# Redesigning a nanobody against a Bdellovibrio SmpA/OmlA protein

The target is a lipoprotein SmpA/OmlA domain-containing protein from Bdellovibrio.

Target sequence: MLKTLSAVILSAGLTLSLPASADGFAATFKAKYLPKKLASVTPGKTTKAEVTKLLGKPLKTENKDTLLFYKTGSLDYDTTIEIKDGKVQSFYHRIPEGNVHLKDVQALLPEDAQKDESEVGHGEGTETQIEHDGVRLAVKNTKTSPIVSYFESAKP

Starting nanobody, numbered sequentially along the chain: EVQLQASGGGLVQPGGSLRLSCAASGIDLSDTFSSWYRQAPGKQREVVATIIPPRRSFYQDSVEGRFTISRDMAKNTVYLQMNSLKPEDTAVYFCNAGSFSDADADYWGQGTQVTVSS

This is the structural model for those sequences.
Amino acid sequence: MLKTLSAVILSAGLTLSLPASADGFAATFKAKYLPKKLASVTPGKTTKAEVTKLLGKPLKTENKDTLLFYKTGSLDYDTTIEIKDGKVQSFYHRIPEGNVHLKDVQALLPEDAQKDESEVGHGEGTETQIEHDGVRLAVKNTKTSPIVSYFESAKP
Amino acid sequence: EVQLQASGGGLVQPGGSLRLSCAASGIDLSDTFSSWYRQAPGKQREVVATIIPPRRSFYQDSVEGRFTISRDMAKNTVYLQMNSLKPEDTAVYFCNAGSFSDADADYWGQGTQVTVSS
Repeated sequence: MLKTLSAVILSAGLTLSLPASADGFAATFKAKYLPKKLASVTPGKTTKAEVTKLLGKPLKTENKDTLLFYKTGSLDYDTTIEIKDGKVQSFYHRIPEGNVHLKDVQALLPEDAQKDESEVGHGEGTETQIEHDGVRLAVKNTKTSPIVSYFESAKP
Repeated sequence: EVQLQASGGGLVQPGGSLRLSCAASGIDLSDTFSSWYRQAPGKQREVVATIIPPRRSFYQDSVEGRFTISRDMAKNTVYLQMNSLKPEDTAVYFCNAGSFSDADADYWGQGTQVTVSS
């Protein structure tokens, strides 16, 4: 099982000043491709109370109310939020097939964005992933073009 | 018809290992999220582990690091590998699946008994 590595290294040379124009990749992807309610959910910062205000009551909870399931887009249970110590630890959003293609996100990725192909656990087969700026995107091949099948964000 | 068949329970000494299996028919696990629950005598049923495709796993604190939930898509089966078992893990274990496509879907297997005693 490939482990997600947090921390993204900007490769814009050795200047340590951040670009004045940069919302990070995570913020930009969320604003452009995820339901608007999720744009302000920030792992490590957003509290459980704030999730309730933003998303309402979960459709289902698991693990002593620390794993919250929502519908924020078109699929049932398309959003999962993990709570740890009263704050969002991570969230996951399943993207309907065909809504986001790999080519749609290419302009958002810096040249140094990591791509990783791994064979996952028992019988799950090979998965291609893009990890950048605390975000993991799963890329699924189709007969037409690669698509993004889910978005995951976690506390650094 | 959706069916979940749980198996693999038994009697084991403390520190031992067991692997539970939950074979699914009538539903493709690629469209599901799956959980293992357990119920000890006199206690409420509690979630132990949840797997969300493709590979996101979540665990109850008391089992994290000892238990591993996984799937075999070729066999359409969810597993719970239980290592370093303790007497407090003694319970009936149940598998559960929900569907990403149907919020009303809530499927349960029959339980399999796990007993950890010296």

All structures and binding effects described here are computed, and none is measured.

## The CDR3 and CDR1 loops

The first design makes Asp102Tyr in CDR3 of the starting nanobody, which has no reliable placement on the target and hence no contacts to describe. The mutation is computed to be neutral. Tyr102 only grazes target Asp76, and the starting sequence remains the parent, the best design so far.

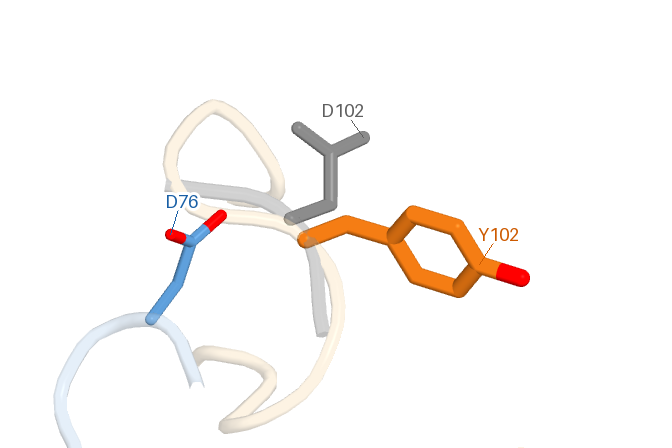
Asp102Tyr beside target Asp76, with the old side chain gray, the new one orange and the target blue. Only one of the repeated predictions is pictured each time, with dashes for its possible hydrogen bonds; only those that persist from model to model count as bonds in the text.

Phe33Trp/Asn96Asp enlarges a CDR1 ring and adds a CDR3 charge, again at positions with unknown contacts. The pair is expected to hurt and is dropped. This design cannot be placed reliably either, so contacts offer no explanation.

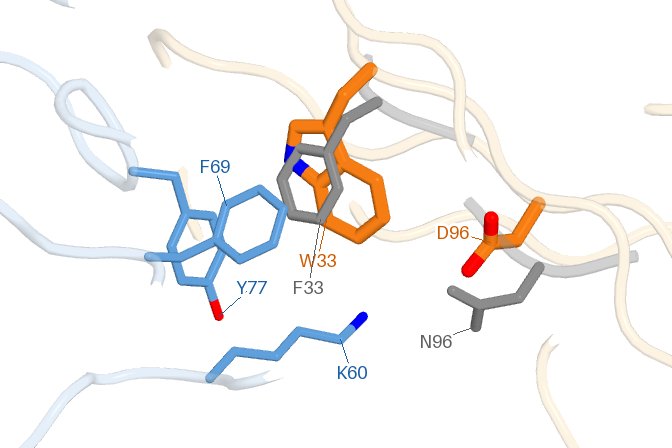
Phe33Trp/Asn96Asp with target Lys60, Phe69 and Tyr77.

## CDR2 and its neighboring loops

Arg55Phe replaces a charged CDR2 residue, its partners unknown, with an aromatic one. It is computed to be favorable and gives the new parent. Phe55 rests against target Gln129, Arg136, Leu137 and Ala138. A neutral ring probably suits this strand surface because it covers nonpolar atoms without bringing positive charge near target Arg136.

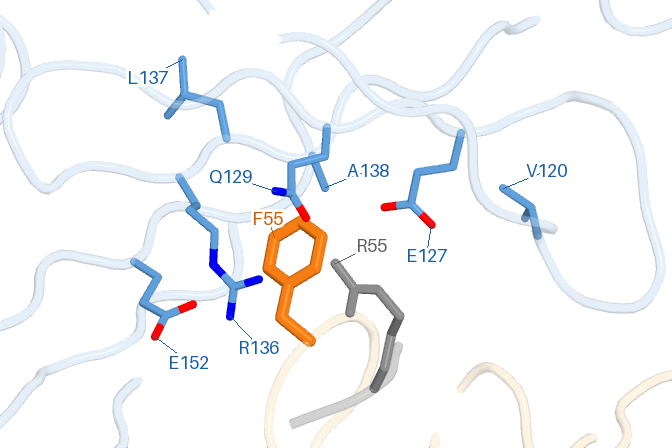
Arg55Phe with target Gln129, Arg136, Leu137 and Ala138.

Asp28Ser alters a CDR1 residue with no lasting target contact. Predicted binding is about the same, and the parent stays. Ser28 also finds no steady partner, which likely explains the indifference.

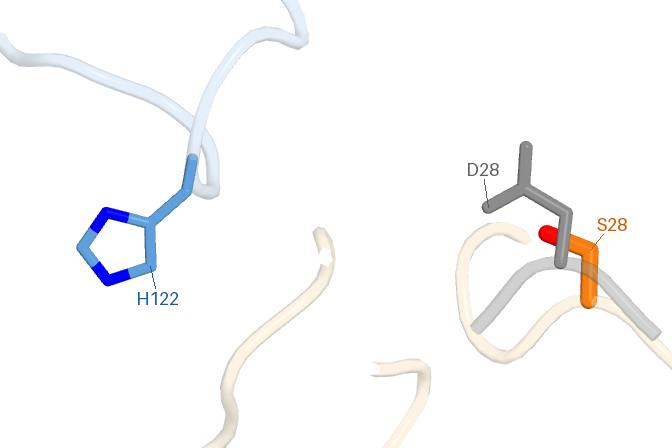
Asp28Ser with target His122.

Next comes Arg56Pro/Phe58Trp/Tyr59Phe/Ser99Ala. Binder Arg56 forms salt bridges with target Glu82 and Glu152, and Phe58 lies against target Leu67 and Glu82. Tyr59 and Ser99 merely brush target Asn63 and Tyr77, respectively. The combination is expected to hurt badly and is discarded. No dependable complex emerges. Losing the salt bridges is a plausible cause, though the mutations cannot be separated.

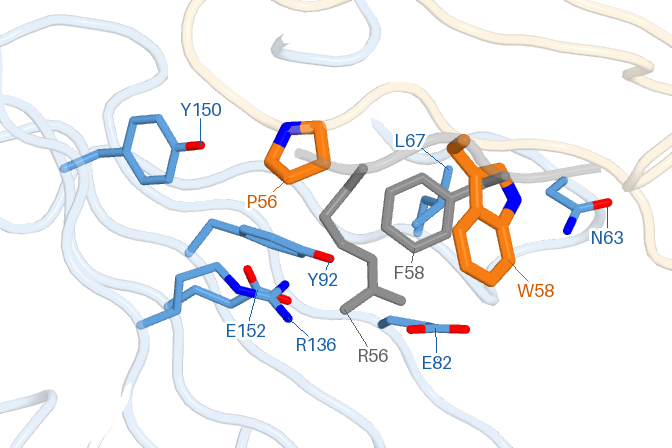
Arg56Pro/Phe58Trp with target Leu67, Glu82 and Glu152.

Ile52Val/Tyr59Asn/Ser99Thr/Asp102Asn shortens Ile52, which sits against target Phe69, Thr80 and Tyr92. It also changes the light contacts at 59 and 99 and removes a negative charge near target Asp76. The result is computed to be unfavorable, so the parent stands. Placement is again uncertain; reduced hydrophobic packing may contribute.

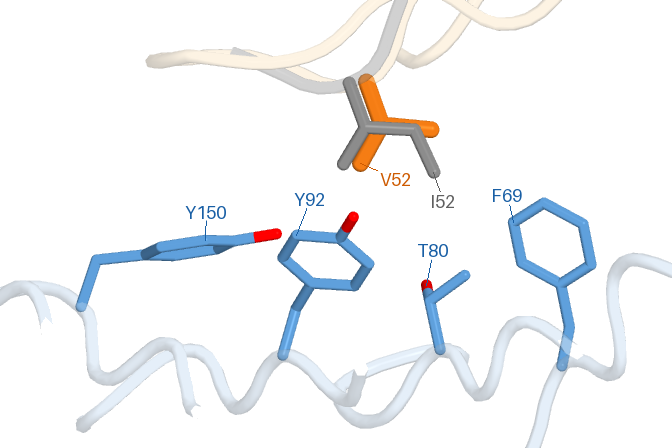
Ile52Val with target Phe69, Thr80, Tyr92 and Tyr150.

Phe33Met/Phe58Arg/Ser99Gly/Asp102Gly replaces the Phe33 ring, which meets target Phe69 and Tyr77, and the Phe58 ring on target Leu67 and Glu82. It also strips the CDR3 side chains near target Tyr77 and Asp76. This set is expected to hurt and is not kept. Without a trustworthy complex, lost aromatic packing and a floppier loop are only possible reasons.

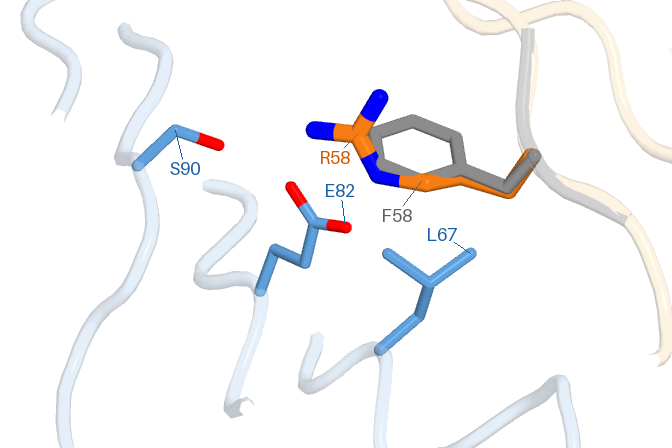
Phe58Arg, overlaid on the parent's pose, with target Leu67, Glu82 and Ser90.

Phe55Ile/Arg56His/Phe58Tyr/Phe100Glu changes the CDR2 residues on target Ala138, Glu82 and Leu67, along with Phe100, which leans on target Arg94 and makes a backbone hydrogen bond with target Asp76. It is computed to be strongly unfavorable and is left behind. The new contacts cannot be read, but giving up the Phe55 ring and Arg56 charge together could be costly.

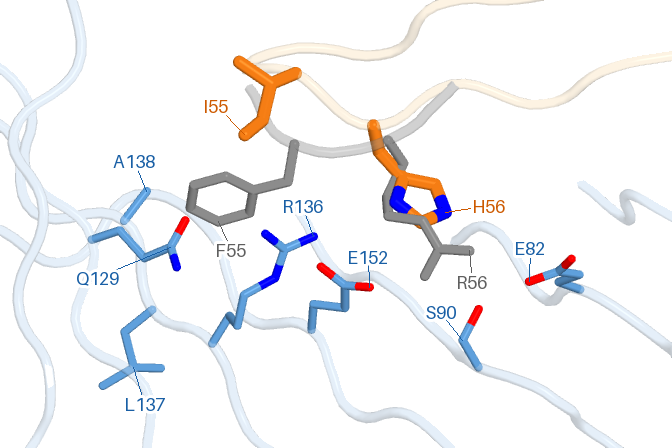
Phe55Ile/Arg56His, overlaid on the parent's pose, with target Glu82, Arg136, Ala138 and Glu152.

Tyr59Asp/Ser99Ala changes only the residues that skim target Asn63 and Tyr77. The pair is expected to hurt, and the parent is retained. The nanobody loses its defined placement, which such faint original contacts do not explain.

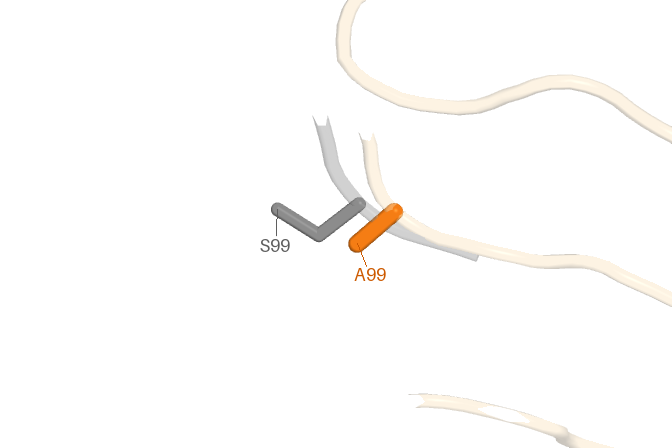
Ser99Ala, with no target residue near enough to draw.

## The strand face around target Glu62 and Tyr92

In Phe58Tyr/Gly98Gln, the ring on target Leu67 and Glu82 gains a hydroxyl, and a CDR3 glycine without steady contacts gains a side chain. This design is expected to help greatly and becomes the parent. Tyr58 keeps its packing and hydrogen-bonds to target Glu82 and Tyr92, while Gln98 settles against target Tyr77. Binder Thr50 gains a hydrogen bond to target Glu62, although Arg56 loses its salt bridge to target Glu82. Either mutation could supply the gain. Phe58Tyr also appeared in an earlier rejected set, so a group's result need not apply to each member.

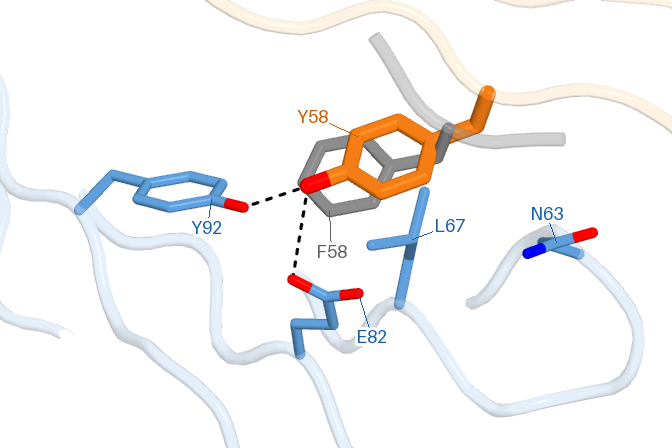
Phe58Tyr with target Asn63, Leu67, Glu82 and Tyr92.

Ser35Arg/Ser57Tyr enlarges two serines, the first just reaching target Glu62 and the second lacking a stable partner. Computed to be favorable, both are carried forward. Arg35 forms a salt bridge with target Glu62 despite nearby target Lys60, and Tyr57 covers target Gly121 and His122. Longer reach probably matters, though neither mutation is tested alone.

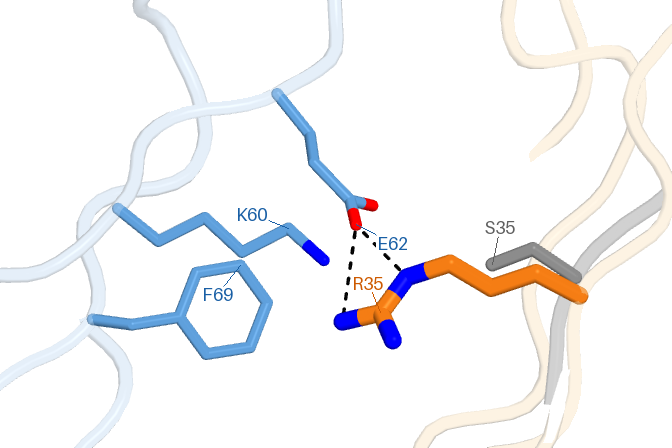
Ser35Arg with target Lys60, Glu62 and Phe69.

Pro53Ser changes a CDR2 proline whose backbone hydrogen-bonds to target Arg94. It is expected to hurt and is set aside. Ser53 contacts target Tyr150, but the backbone bond disappears, Phe55 leaves target Tyr150, and Arg56 switches from target Glu152 to Glu82. In this parent, proline may hold the loop in a more useful shape.

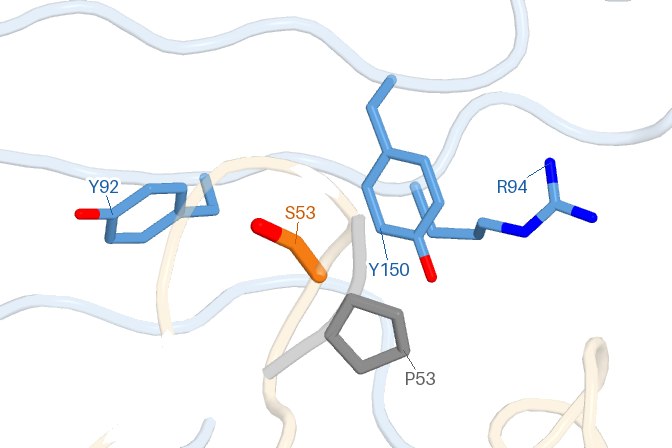
Pro53Ser with target Tyr92, Arg94 and Tyr150.

Arg35Ser/Tyr57Lys/Ser99Ile/Ser101Gly replaces the partners of target Glu62 and His122, plus Ser99 near target Tyr77 and Ser101, whose backbone bonds to target Asp76. The set is computed to be highly unfavorable and is dropped. Ser35 and Lys57 make no persistent contacts, while positions 99 and 101 keep theirs. The lost salt bridge and reduced CDR2 packing, including at Phe55, are likely contributors.

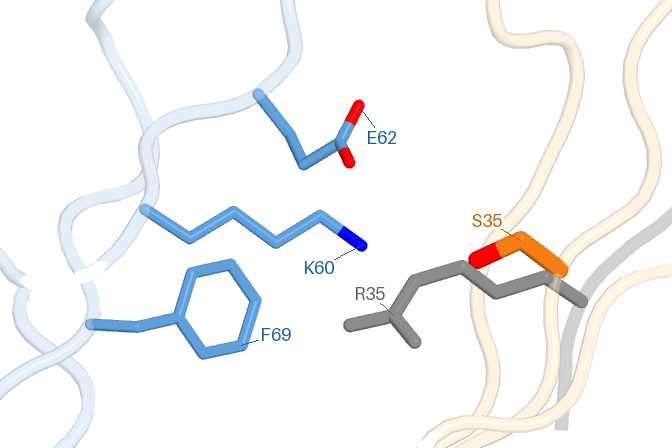
Arg35Ser with target Lys60, Glu62 and Phe69.

Arg35Lys/Ile52His/Phe55Glu/Tyr58Phe alters the salt bridge to target Glu62, the packing on target Phe69 and Ala138, and the hydroxyl bonded to target Glu82 and Tyr92. It is expected to hurt severely, leaving the parent in place. The nanobody shifts. Lys35 preserves the salt bridge and His52 hydrogen-bonds to target Glu62, but Glu55 has no steady contact and Phe58 cannot make the hydroxyl's bonds. Vacating the Phe55 patch plausibly accounts for part of the loss.

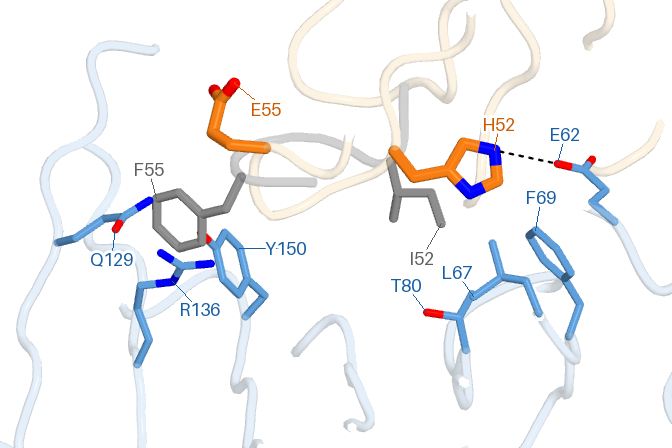
Phe55Glu/Ile52His with target Glu62, Leu67, Phe69, Gln129 and Arg136.

## The target's Asp76 loop and the CDR2 tip

Pro53Ser/Tyr57Ser/Phe100Ile/Ser101Ala changes the proline bonded to target Arg94, the ring on target Gly121 and His122, and CDR3 residues whose backbones pair with the target's Asp76 loop. The combination is computed to be favorable and becomes the parent. Ile100 and Ala101 keep the backbone bonds and add packing on target Tyr77 and Leu75, respectively. Ser53 meets target Tyr92, Tyr150 and His122, while binder Ser30 and Asp31 gain polar contacts with target Lys140 and Arg94. Since Pro53Ser alone is predicted to hurt, the CDR3 packing may outweigh its cost, or serine may fit better among these new neighbors.

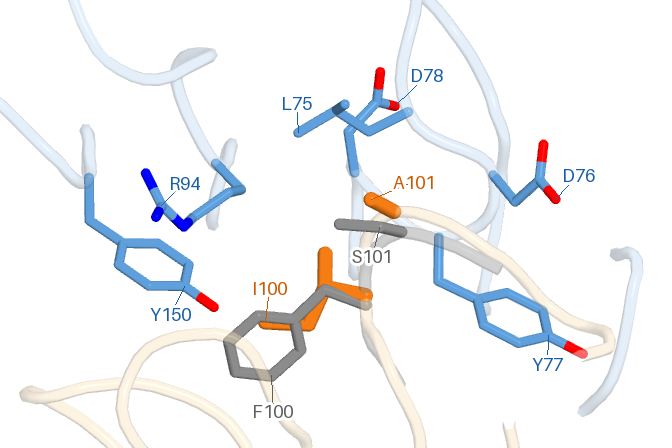
Phe100Ile/Ser101Ala with target Leu75, Asp76, Tyr77 and Arg94.

Thr50Val/Ser53Asp/Arg56Ile/Asp102Val follows. In the parent, Thr50 grazes target Glu62, Ser53 rests on target Tyr92 and Tyr150, Arg56 pairs with target Glu82, and Asp102 lies near target Asp76. The design is expected to hurt considerably and is rejected. Asp53 gains a salt bridge to target Arg94 and Ile56 finds aromatic packing, but the nanobody shifts, losing its salt bridge to target Glu82 and its CDR1 bonds to target Lys140. The new contacts apparently fail to compensate.

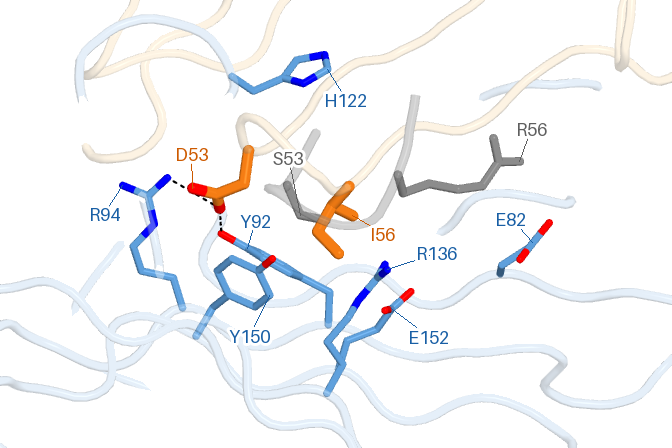
Arg56Ile/Ser53Asp with target Glu82, Tyr92, Arg94 and Tyr150.

Arg56Lys exchanges the basic residue on target Glu82 and Tyr92 for another. The computed effect is negligible, and the parent keeps arginine. Lys56 reproduces the salt bridge and packing, suggesting that either long, positive side chain serves.

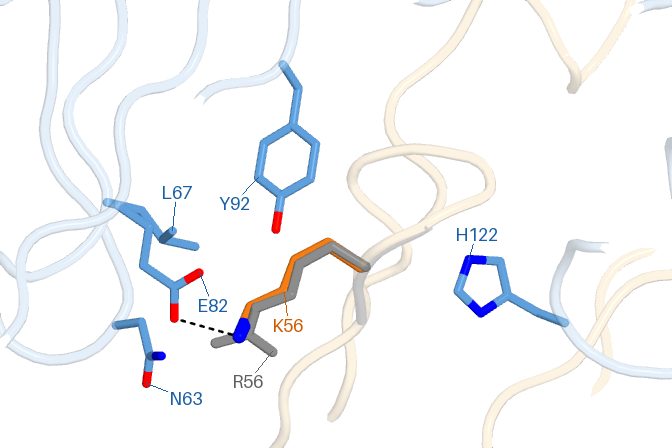
Arg56Lys with target Glu82 and Tyr92.

## The whole interface

The best design carries Ser35Arg/Pro53Ser/Arg55Phe/Phe58Tyr/Gly98Gln/Phe100Ile/Ser101Ala. It is computed to be far more favorable than the start, with a confidently modelled interface.

Final sequence: EVQLQASGGGLVQPGGSLRLSCAASGIDLSDTFSRWYRQAPGKQREVVATIISPFRSYYQDSVEGRFTISRDMAKNTVYLQMNSLKPEDTAVYFCNAQSIADADADYWGQGTQVTVSS

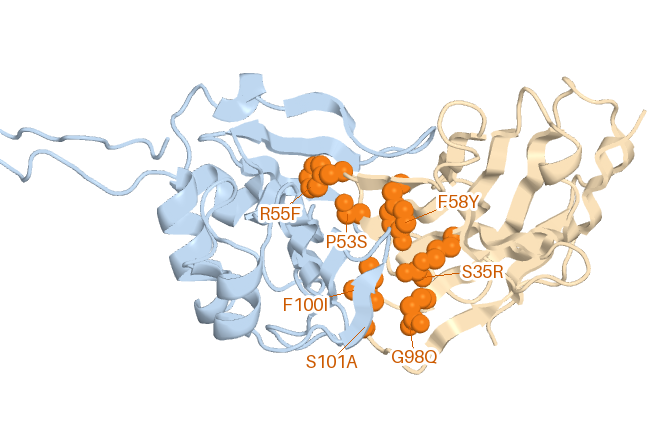
The final complex, with the target pale blue, the binder pale orange and side chains that differ from the start as orange spheres.

The predictions favor a CDR2 anchored by phenylalanine at 55, against target Gln129 and Arg136 through Ala138. This is the only gain isolated by a single mutation. They also favor positive side chains at binder 35 and 56, facing target Glu62 and Glu82, with lysine an acceptable alternative at 56.

Evidence from combined mutations supports hydrophobic Phe33 and Ile52, together with Tyr58, whose hydrogen bond goes to target Glu62 in the final model. In CDR3, the favored arrangement pairs the backbone with target Asp76 and Tyr77, while Gln98, Ile100 and Ala101 pack against that loop. Serine at binder 53 is favored only alongside other changes, and the single mutations tried at 28 and 102 offer no predicted gain.

The models argue against combinations that remove the ring at 55, neutralize 35 or 56, or trade established hydrophobic packing for charge.